User: A serine sits between an aspartate and a phenylalanine at the start of a helix in this target, a carrier domain-containing protein from Pseudoalteromonas. An antibody Fv is modelled against that site.

Target: MNSAELKSFFSDFLEQRGVEVAEGDIEQYNFVEEGALDSFELLSMILQIESQFGVKVTPSELMDESNAQLGALINTILAK

Starting Fv: VH: EVQLLESGGGVVQPGGSLRLSCAASGFTLGDHAMNWVRQAPGRGLEWVSAIKQRSDITYYADSVKGRFTISRDNSKNTLYLQMNSLRAEDTAVYYCAKRSIIVNDEGITEVFDYWGQGTLVTVSS VL: DIVMTQSPLSLPVTPGEPASISCRSSQSLLLGDRFNMLDWYLQKPGQSPQLLIYLASNRDSGVPDRFSGSGSGTDFTLKISRVEAEDVGVYYCMQSYQYPYTFGQGTRLEIK

Here is the predicted structure of the unmutated complex.
């Protein structure tokens, strides 16, 4: 599991839900400020991260202000 | 403080049309999933329709699909429900309701945290 | 559509006594084997509904601890350990698992 795999995961996840983010912009995308994902989609993200990468992200971690940019969230996942 | 104020209810004949409005204050309406929930006199709650936050994606109960249209005007901070081809079974108090995300270690969900007072729609001949 | 079935539909209770309301769904509300997408609302006489419990067992802010929710999958319960006069109203369970969102029929709690 590496940064590139996680960026690809988040880009694909967002695209499937109608949110397009340029590859160079994915780390800066702030999913809390953008507010495009509903609660079901946020739970699905947690579940898919666990399924694909074997890493548990709690709901509190996902919604923590320090992880709101995907670059920060990716670093949090990589540190686990 | 969050407030939701419905209007546009009234008496209409079967097959008629009405447009309900819900004026929001104390929050930016477009940042939240907005919903219509109805309650027939002496009956239970029935979810009717939703519009997703920050998008034009909409959802409808099967009982109203094709007849009702939910929309919003963010410049007026107002939610709408256009009701066409009304039937007697559409007689109800219609509530405008705001959903908000709740997060804790047990999960993430959205709940109806604020409701308007409701507006009565009566469909009778 | 997910059908939500409440029992009982009418619940007369003596003040100070416990009350229990059952809610059953036509399919599991357990998302990803982890999250029970079931909420409870109270509609007091003449008022709009208000949230009591979310995610099956979590009390909303300001809800007294005499209210508790339990259950998983298809079977859920709301309990009031000691009913007070202010608890009168209609209790609804609601599934937030998928659209269309659906409510139970409601349980009317009354003081006898």
């Amino acid at each position: 599991m590496n940064s590139a795999e996680l960026k690809s995961f988040f880009s694909d996840f967002l695209e499937q839900r109608g949110v397009e983010v340029a590859e160079g912009d994915i780390e800066q995308y702030n999913f809390v400020e953008e507010g495009a994902l509903d609660s079901f989609e946020l739970l699905s993200m947690i579940l898919q991260i666990e399924s694909q990468f074997g890493v548990k992200v709690t709901p509190s971690e996902l919604m923590d202000e320090s992880n709101a940019q995907l670059g920060a969230l990716i670093n949090t996942i990589l540190a686990k | 403080e969050v407030q939701l104020l419905e209007s546009g209810g009234g008496v209409v004949q079967p097959g008629g049309s009405l447009r309900l409005s819900c004026a929001a204050s104390g929050f930016t309406l477009g940042d939240h999933a907005m919903n219509w929930v109805r309650q027939a006199p002496g009956r239970g709650l029935e979810w009717v329709s939703a519009i997703k936050q920050r998008s034009d994606i909409t959802y409808y109960a099967d009982s109203v699909k094709g007849r009702f249209t939910i929309s919003r005007d963010n410049s007026k901070n107002t939610l709408y429900l256009q009701m066409n081809s009304l039937r007697a079974e559409d007689t109800a108090v219609y509530y405008c309701a705001k959903r908000s995300i709740i997060v804790n270690d047990e999960g993430i969900t959205e709940v109806f945290d604020y409701w308007g007072q409701g507006t009565l729609v009566t469909v009778s001949s | 559509d997910i059908v939500m079935t409440q029992s009982p539909l009418s619940l007369p209770v003596t003040p100070g006594e416990p009350a229990s309301i059952s809610c059953r769904s036509s399919q599991s509300l357990l998302l990803g084997d982890r999250f029970n997408m079931l909420d409870w609302y109270l509609q007091k006489p003449g008022q709009s509904p208000q949230l009591l419990i979310y995610l099956a067992s979590n009390r909303d802010s300001g809800v007294p601890d005499r209210f508790s929710g339990s259950g998983s999958g298809t079977d859920f319960t709301l309990k009031i350990s000691r009913v007070e006069a202010e608890d009168v109203g209609v209790y609804y369970c609601m599934q937030s698992y998928q659209y269309p969102y659906t409510f139970g029929q409601g349980t009317r709690l009354e003081i006898k």

How should I read the results?

Reply: Structures and outcomes alike come from computational prediction, not measurement. Numbering is sequential along each chain. Antibody residues are marked heavy-chain or light-chain, and unmarked residues are the target's.

User: What do heavy-chain R54K and G107F with light-chain M37Y do?

Reply: The arginine hydrogen-bonds to the Glu33 and Glu34 backbone, the glycine grazes Pro59, and the methionine rests on Leu43. This design scores above the start and becomes the current lead. The lysine and phenylalanine make only light contact, but the tyrosine reaches both Phe40 and Leu43. Broader hydrophobic cover may help, though no substitution is isolated.

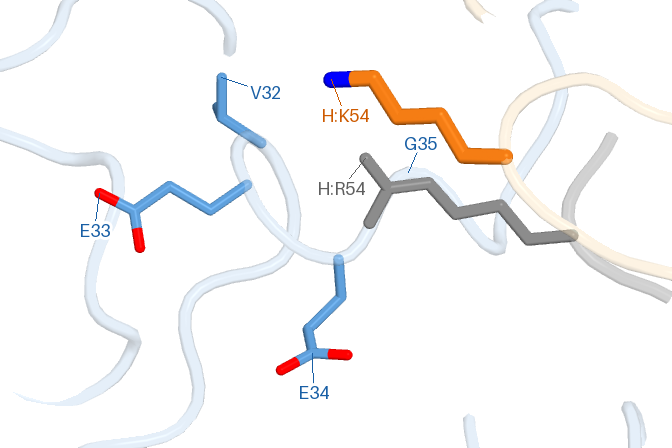
Heavy-chain R54K near Glu33 and Glu34, with old side chains gray, new ones orange and target residues blue. Throughout, dashed lines are the polar contacts of just the one model drawn; the text follows the consensus of the predictions, so the two can differ.

User: And adding heavy-chain G30N, Q53R and S55T?

Reply: Only the glutamine has steady contacts, bonding to the Gly35 and Leu37 backbone. The result scores above the current lead and replaces it. The arginine bonds to the Val32 backbone, the threonine meets Gly35, and heavy-chain Lys54 gains a salt bridge with Glu33. The loop probably fits this acidic stretch better.

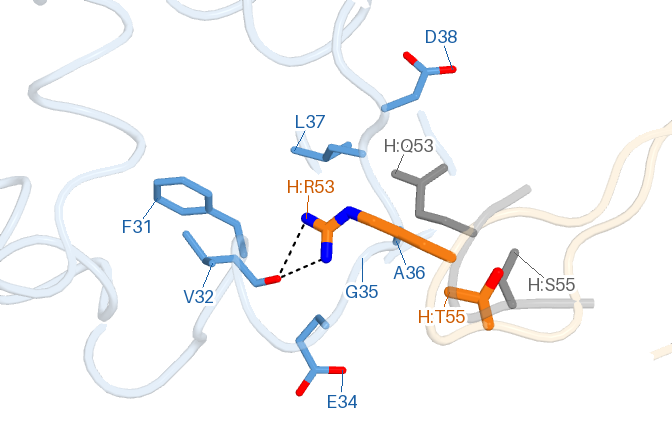
Heavy-chain Q53R and S55T near Val32, Gly35 and Leu37.

User: What about heavy-chain T55K and D105P with light-chain Y37N and Y97L?

Reply: The threonine touches Gly35, the aspartate bonds to Ser60, and both tyrosines contact Phe40. It scores far below the current lead. The lysine finds the Arg17 and Ala36 backbone, but proline, lacking a backbone NH, loses the Ser60 bonds, and asparagine makes no steady contact. Those losses probably dominate.

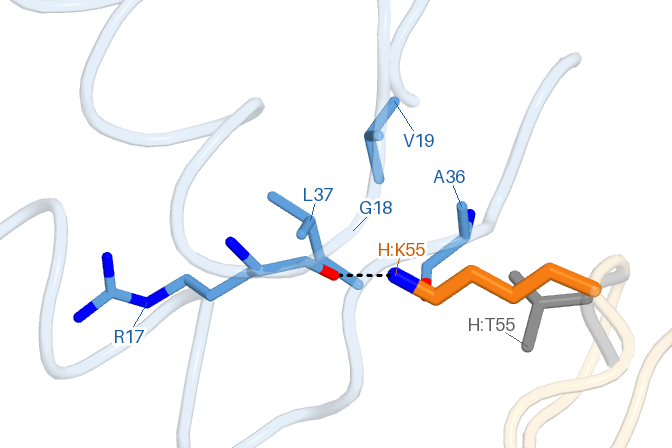
Heavy-chain T55K near Arg17 and Ala36, with the old binder overlaid on the new pose.

User: Heavy-chain D105E and T109N with light-chain Y99H?

Reply: The aspartate holds Ser60, while the threonine brushes Ser39 and the tyrosine Asp38. This scores far below the current lead. Glutamate keeps the charge yet loses the Ser60 bonds, suggesting that side-chain length matters here.

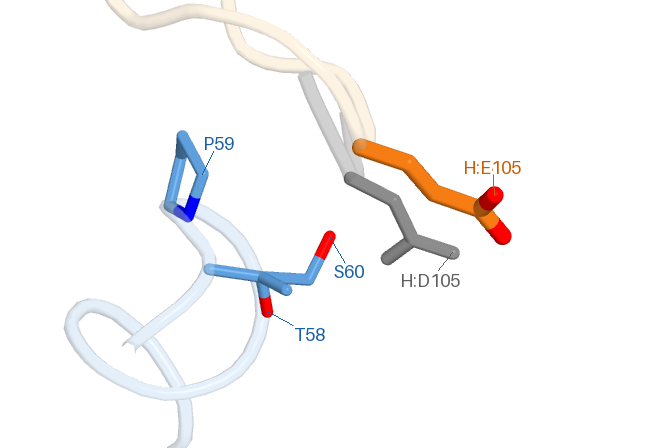
Heavy-chain D105E near Pro59 and Ser60.

User: How do heavy-chain K52R and R53K with light-chain L31F and Y37R fare?

Reply: The lysine engages Ala36, Asp38 and Glu41, and the arginine bonds to Val32. The leucine spans Phe40, Leu43, Ser44 and Leu47, sharing the first two with the tyrosine. The design lands far below the current lead. Phenylalanine keeps the leucine's contacts, but the other positions give up Asp38, Val32 and Leu43. A charged light-chain Arg37 probably suits that hydrophobic patch poorly.

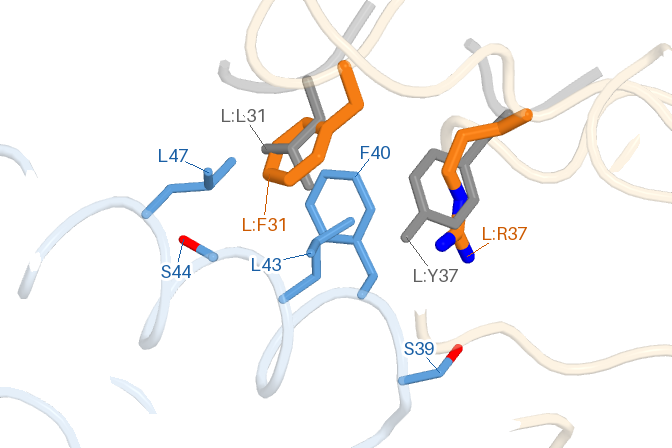
Light-chain L31F and Y37R near Phe40, Leu43 and Leu47.

User: Suppose we take heavy-chain R53Q, K54R and F107Y with light-chain Y37M?

Reply: The outgoing residues touch Val32, Glu33, Pro59 (lightly) and the Phe40–Leu43 pair, respectively. It scores below the current lead. Three substitutions restore starting residues, and the Val32 bond, Glu33 bridge and one Leu43 contact disappear, consistent with undoing earlier gains.

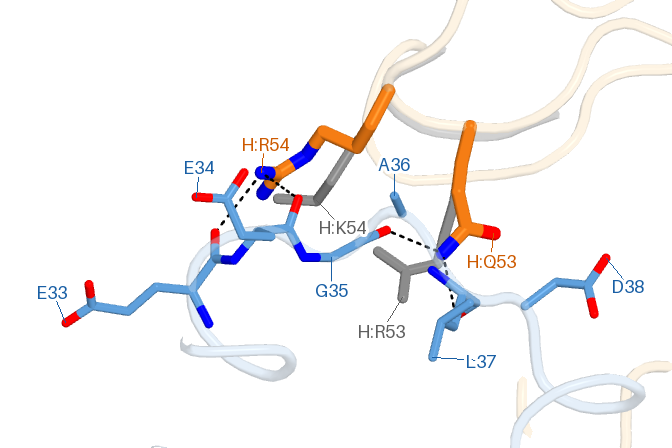
Heavy-chain K54R and R53Q near Glu33, Gly35 and Leu37, with the old binder overlaid on the new pose.

User: What of light-chain L31K, F35L and Y99M?

Reply: The leucine and phenylalanine both cover Leu43 and Leu47, and the tyrosine skims Asp38. The score falls below the current lead's. The lysine retains only Leu43, and the other two have no steady contact, so reduced hydrophobic packing is the likely cost.

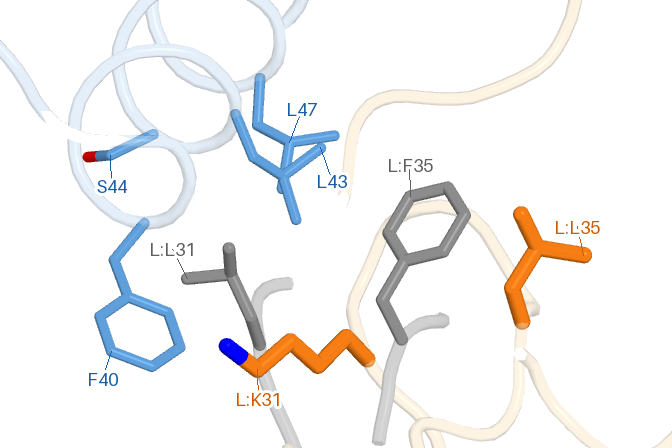
Light-chain L31K and F35L near Phe40, Leu43 and Leu47.

User: Heavy-chain N104R and T109N with light-chain Y97L?

Reply: The asparagine bonds to Ser60 through its backbone, the threonine grazes Ser39, and the tyrosine lies against Phe40. This scores far below the current lead. Leucine still meets Phe40, but arginine loses the Ser60 bonds, perhaps by shifting the loop.

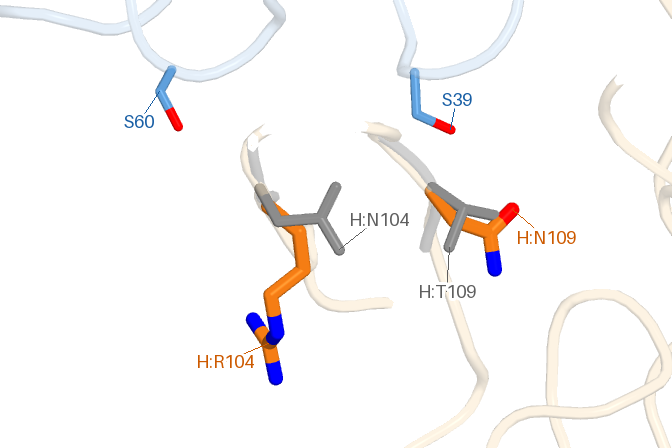
Heavy-chain N104R and T109N near Ser39 and Ser60.

User: And heavy-chain K54L and E106F with light-chain Y97L?

Reply: The lysine pairs with Glu33, the glutamate brushes Leu43 and Pro59, and the tyrosine contacts Phe40. It comes in far below the current lead. The leucines still touch Glu33 and Phe40, although the salt bridge is gone. The contacts don't fully explain so large a drop.

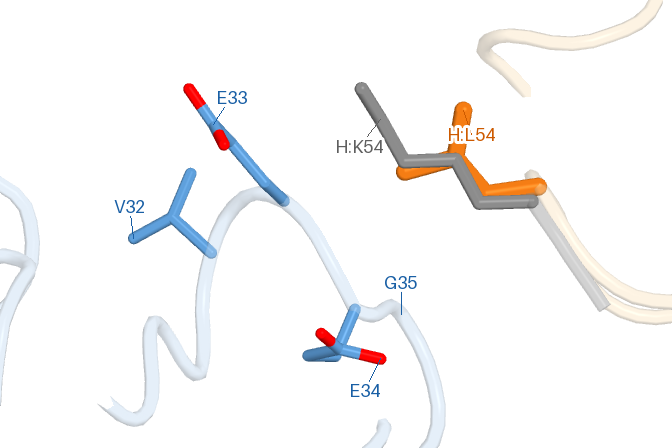
Heavy-chain K54L near Glu33 and Gly35.

User: What happens with heavy-chain K52R, K54Y and E110V plus light-chain Y97W?

Reply: The lysines bridge to Glu41 and Glu33, the glutamate bonds repeatedly to Ser39, and the tyrosine meets Phe40. The design scores far below the current lead, and its placement is too uncertain to read contacts. Valine cannot form side-chain hydrogen bonds with Ser39, which may contribute.

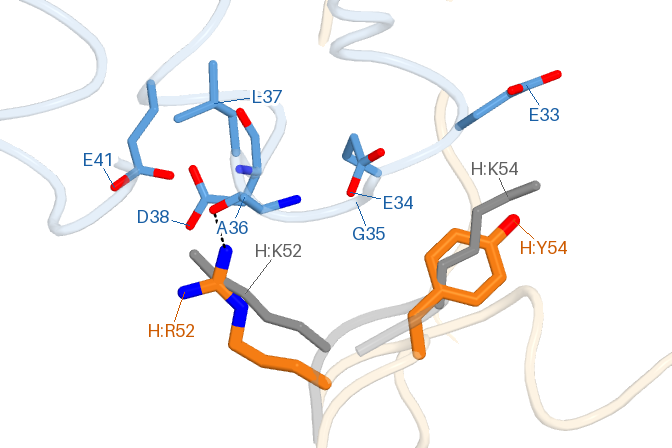
Heavy-chain K52R and K54Y near Glu33, Asp38 and Glu41.

User: Heavy-chain R53N and V103M with light-chain L31M?

Reply: The arginine bonds to Val32, the valine touches Pro59, and the leucine stretches from Phe40 to Leu47. This scores about level with the current lead, which stays. Light-chain Met31 preserves the leucine's contacts, and heavy-chain Met103 adds Met63. That packing may offset the lost Val32 bond and Glu33 bridge.

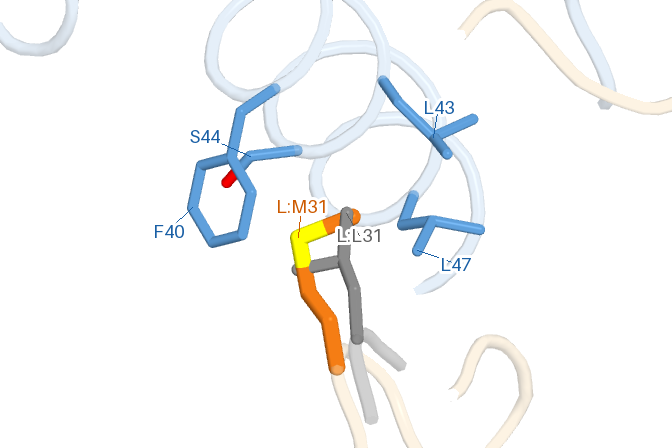
Light-chain L31M near Phe40, Leu43 and Leu47.

User: How about heavy-chain N30D and H32Y with light-chain Y37F?

Reply: Only the light-chain tyrosine steadily contacts the target, at Phe40 and Leu43. The score is essentially unchanged, so the current lead remains. Phenylalanine keeps both contacts, suggesting the hydroxyl is dispensable. The Glu33 bridge also vanishes without evident cost.

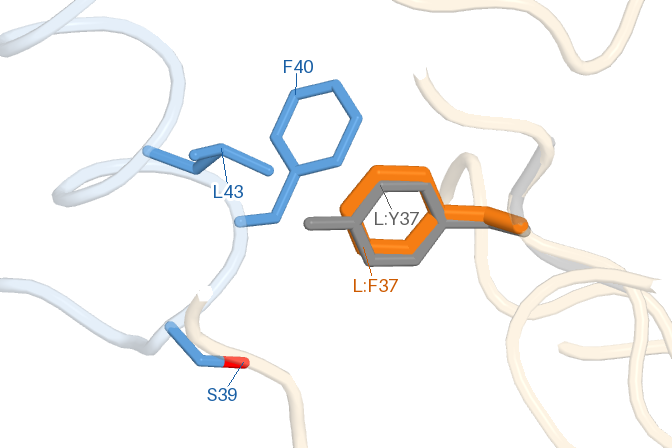
Light-chain Y37F near Phe40 and Leu43.

User: What do heavy-chain D105P, I108S and E110R give?

Reply: The aspartate holds Ser60 and the glutamate Ser39, while the isoleucine nestles among Ser39, Leu42, Leu43, Pro59 and Met63. It scores far below the current lead, with no reliable arrangement predicted. Removing two hydrogen-bonding anchors and a hydrophobic plug together is the probable cause.

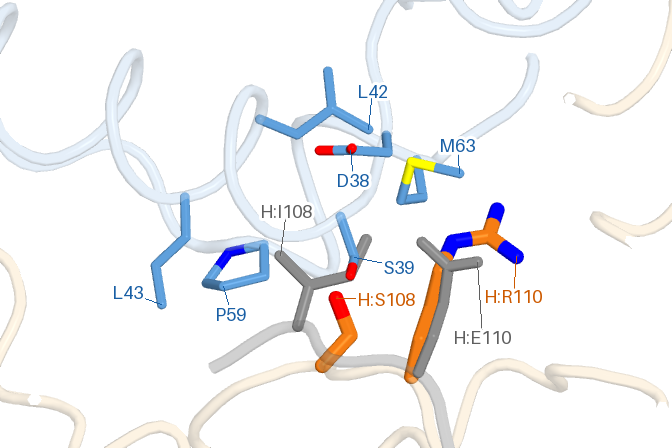
Heavy-chain I108S and E110R near Ser39, Leu42 and Met63, with the variant overlaid on the earlier pose.

User: And heavy-chain R53S with light-chain L31A and Y97W?

Reply: The arginine bonds to Val32, and the leucine and tyrosine both meet Phe40. The result is far below the current lead, and the docking is uncertain. Alanine may be too small to cover the helix, and tryptophan too bulky for its place.

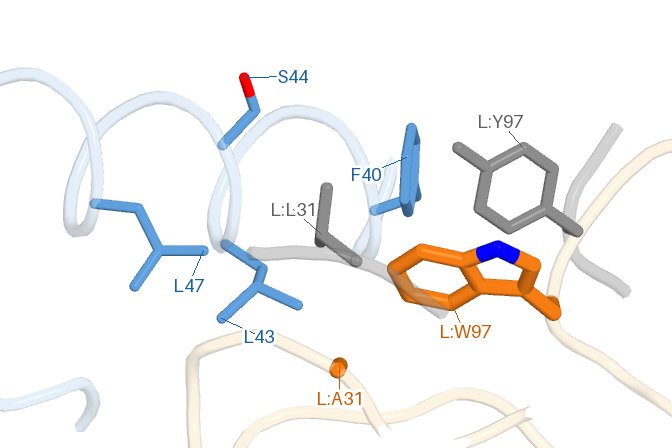
Light-chain L31A and Y97W near Phe40, Leu43 and Leu47.

User: Heavy-chain V103L, F107L and I108L with light-chain Y97E?

Reply: All three heavy-chain residues meet Pro59, the isoleucine also reaching Ser39, Leu42, Leu43 and Met63. The tyrosine rests on Phe40. This scores far below the current lead. Heavy-chain Leu103 gains Met63, but heavy-chain Leu108 loses it and Leu43, and glutamate puts a charge against Phe40. Both shape and polarity may hurt.

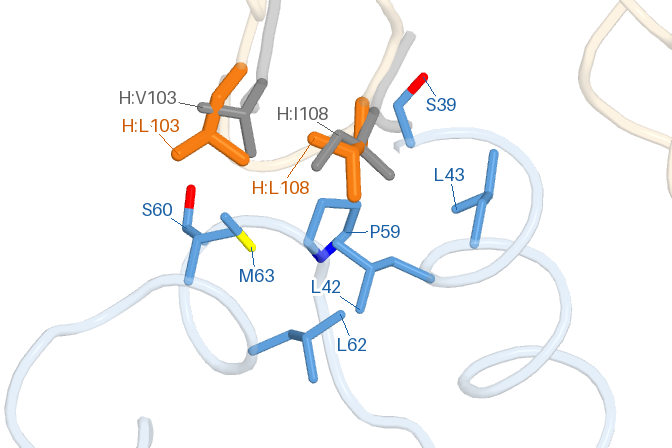
Heavy-chain I108L and V103L near Leu43, Pro59 and Met63.

User: What about heavy-chain T109V with light-chain R34F, D60F and S96F?

Reply: The threonine grazes Ser39, the arginine forms a salt bridge with Glu50, and the other two lack steady contacts. The design scores above the current lead and takes its place. Valine still grazes Ser39, no new phenylalanine steadily touches the target, and light-chain Tyr37 loses Leu43. Contacts don't explain this gain, which might reflect loop support.

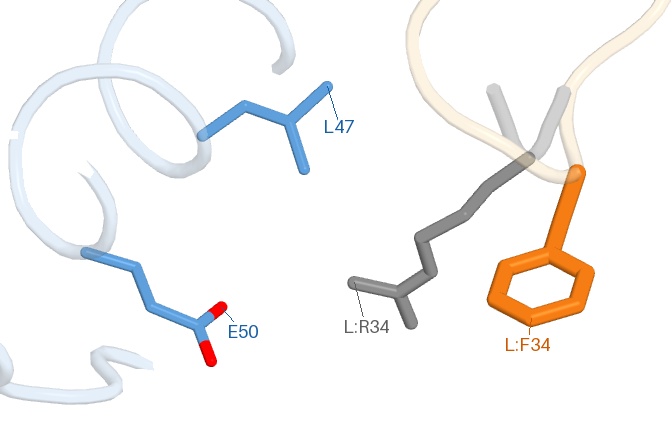
Light-chain R34F near Leu47 and Glu50.

User: And heavy-chain R53H and N104T with light-chain L31W and Y37E?

Reply: The heavy-chain pair bond to Val32 and Ser60, and both light-chain residues touch Phe40. It scores far below the current lead and has no dependable pose. Added bulk and charge beside Phe40 are plausible causes.

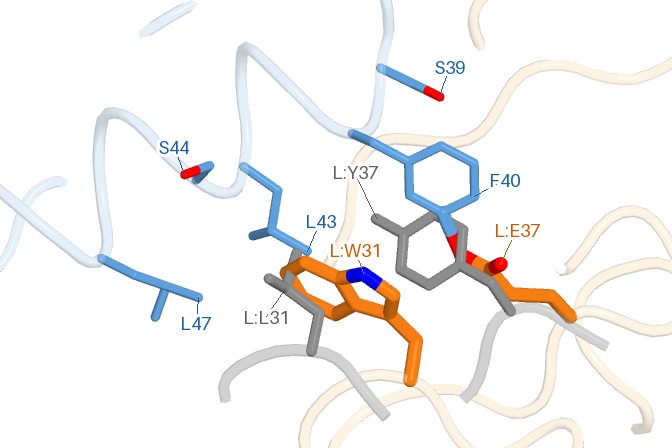
Light-chain L31W and Y37E near Phe40, Leu43 and Leu47.

User: Which design is best overall?

Reply: It carries heavy-chain G30N, Q53R, R54K, S55T, G107F and T109V with light-chain R34F, M37Y, D60F and S96F. It scores far above the start, with a confidently predicted interface.

Final Fv: VH: EVQLLESGGGVVQPGGSLRLSCAASGFTLNDHAMNWVRQAPGRGLEWVSAIKRKTDITYYADSVKGRFTISRDNSKNTLYLQMNSLRAEDTAVYYCAKRSIIVNDEFIVEVFDYWGQGTLVTVSS VL: DIVMTQSPLSLPVTPGEPASISCRSSQSLLLGDFFNYLDWYLQKPGQSPQLLIYLASNRFSGVPDRFSGSGSGTDFTLKISRVEAEDVGVYYCMQFYQYPYTFGQGTRLEIK

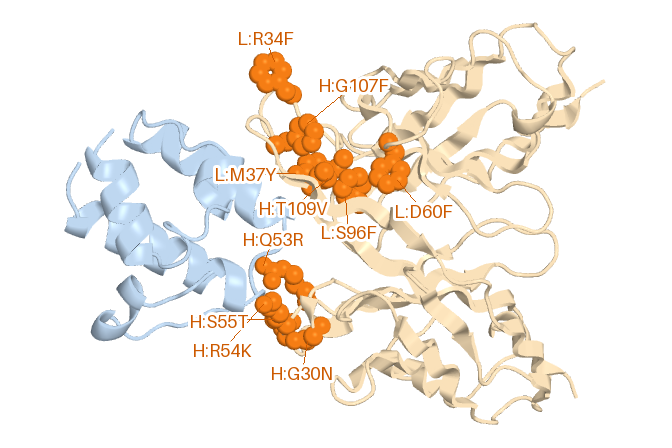
The final complex, with the target pale blue, the binder pale orange and side chains that differ from the start as orange spheres.

User: What does this target want from a binder?

Reply: The predictions favor hydrophobic cover for Phe40, Leu43 and Leu47: light-chain leucine or methionine at 31, phenylalanine at 35, an uncharged aromatic at 37 and tyrosine at 97. Heavy-chain Ile108 fills the patch between Leu42, Leu43, Pro59 and Met63, with a hydrophobic neighbor at heavy-chain 103.

For polar anchors, they favor heavy-chain Glu110 at Ser39, heavy-chain Asn104 and Asp105 at Ser60, and heavy-chain Lys52 at Glu41. The salt bridges to Glu33 and Glu50 appear dispensable.

They disfavor charged or tiny side chains against Phe40, disrupting the Ser39 and Ser60 anchors, and replacing light-chain Tyr97. Because substitutions always come in groups, these preferences remain inferences.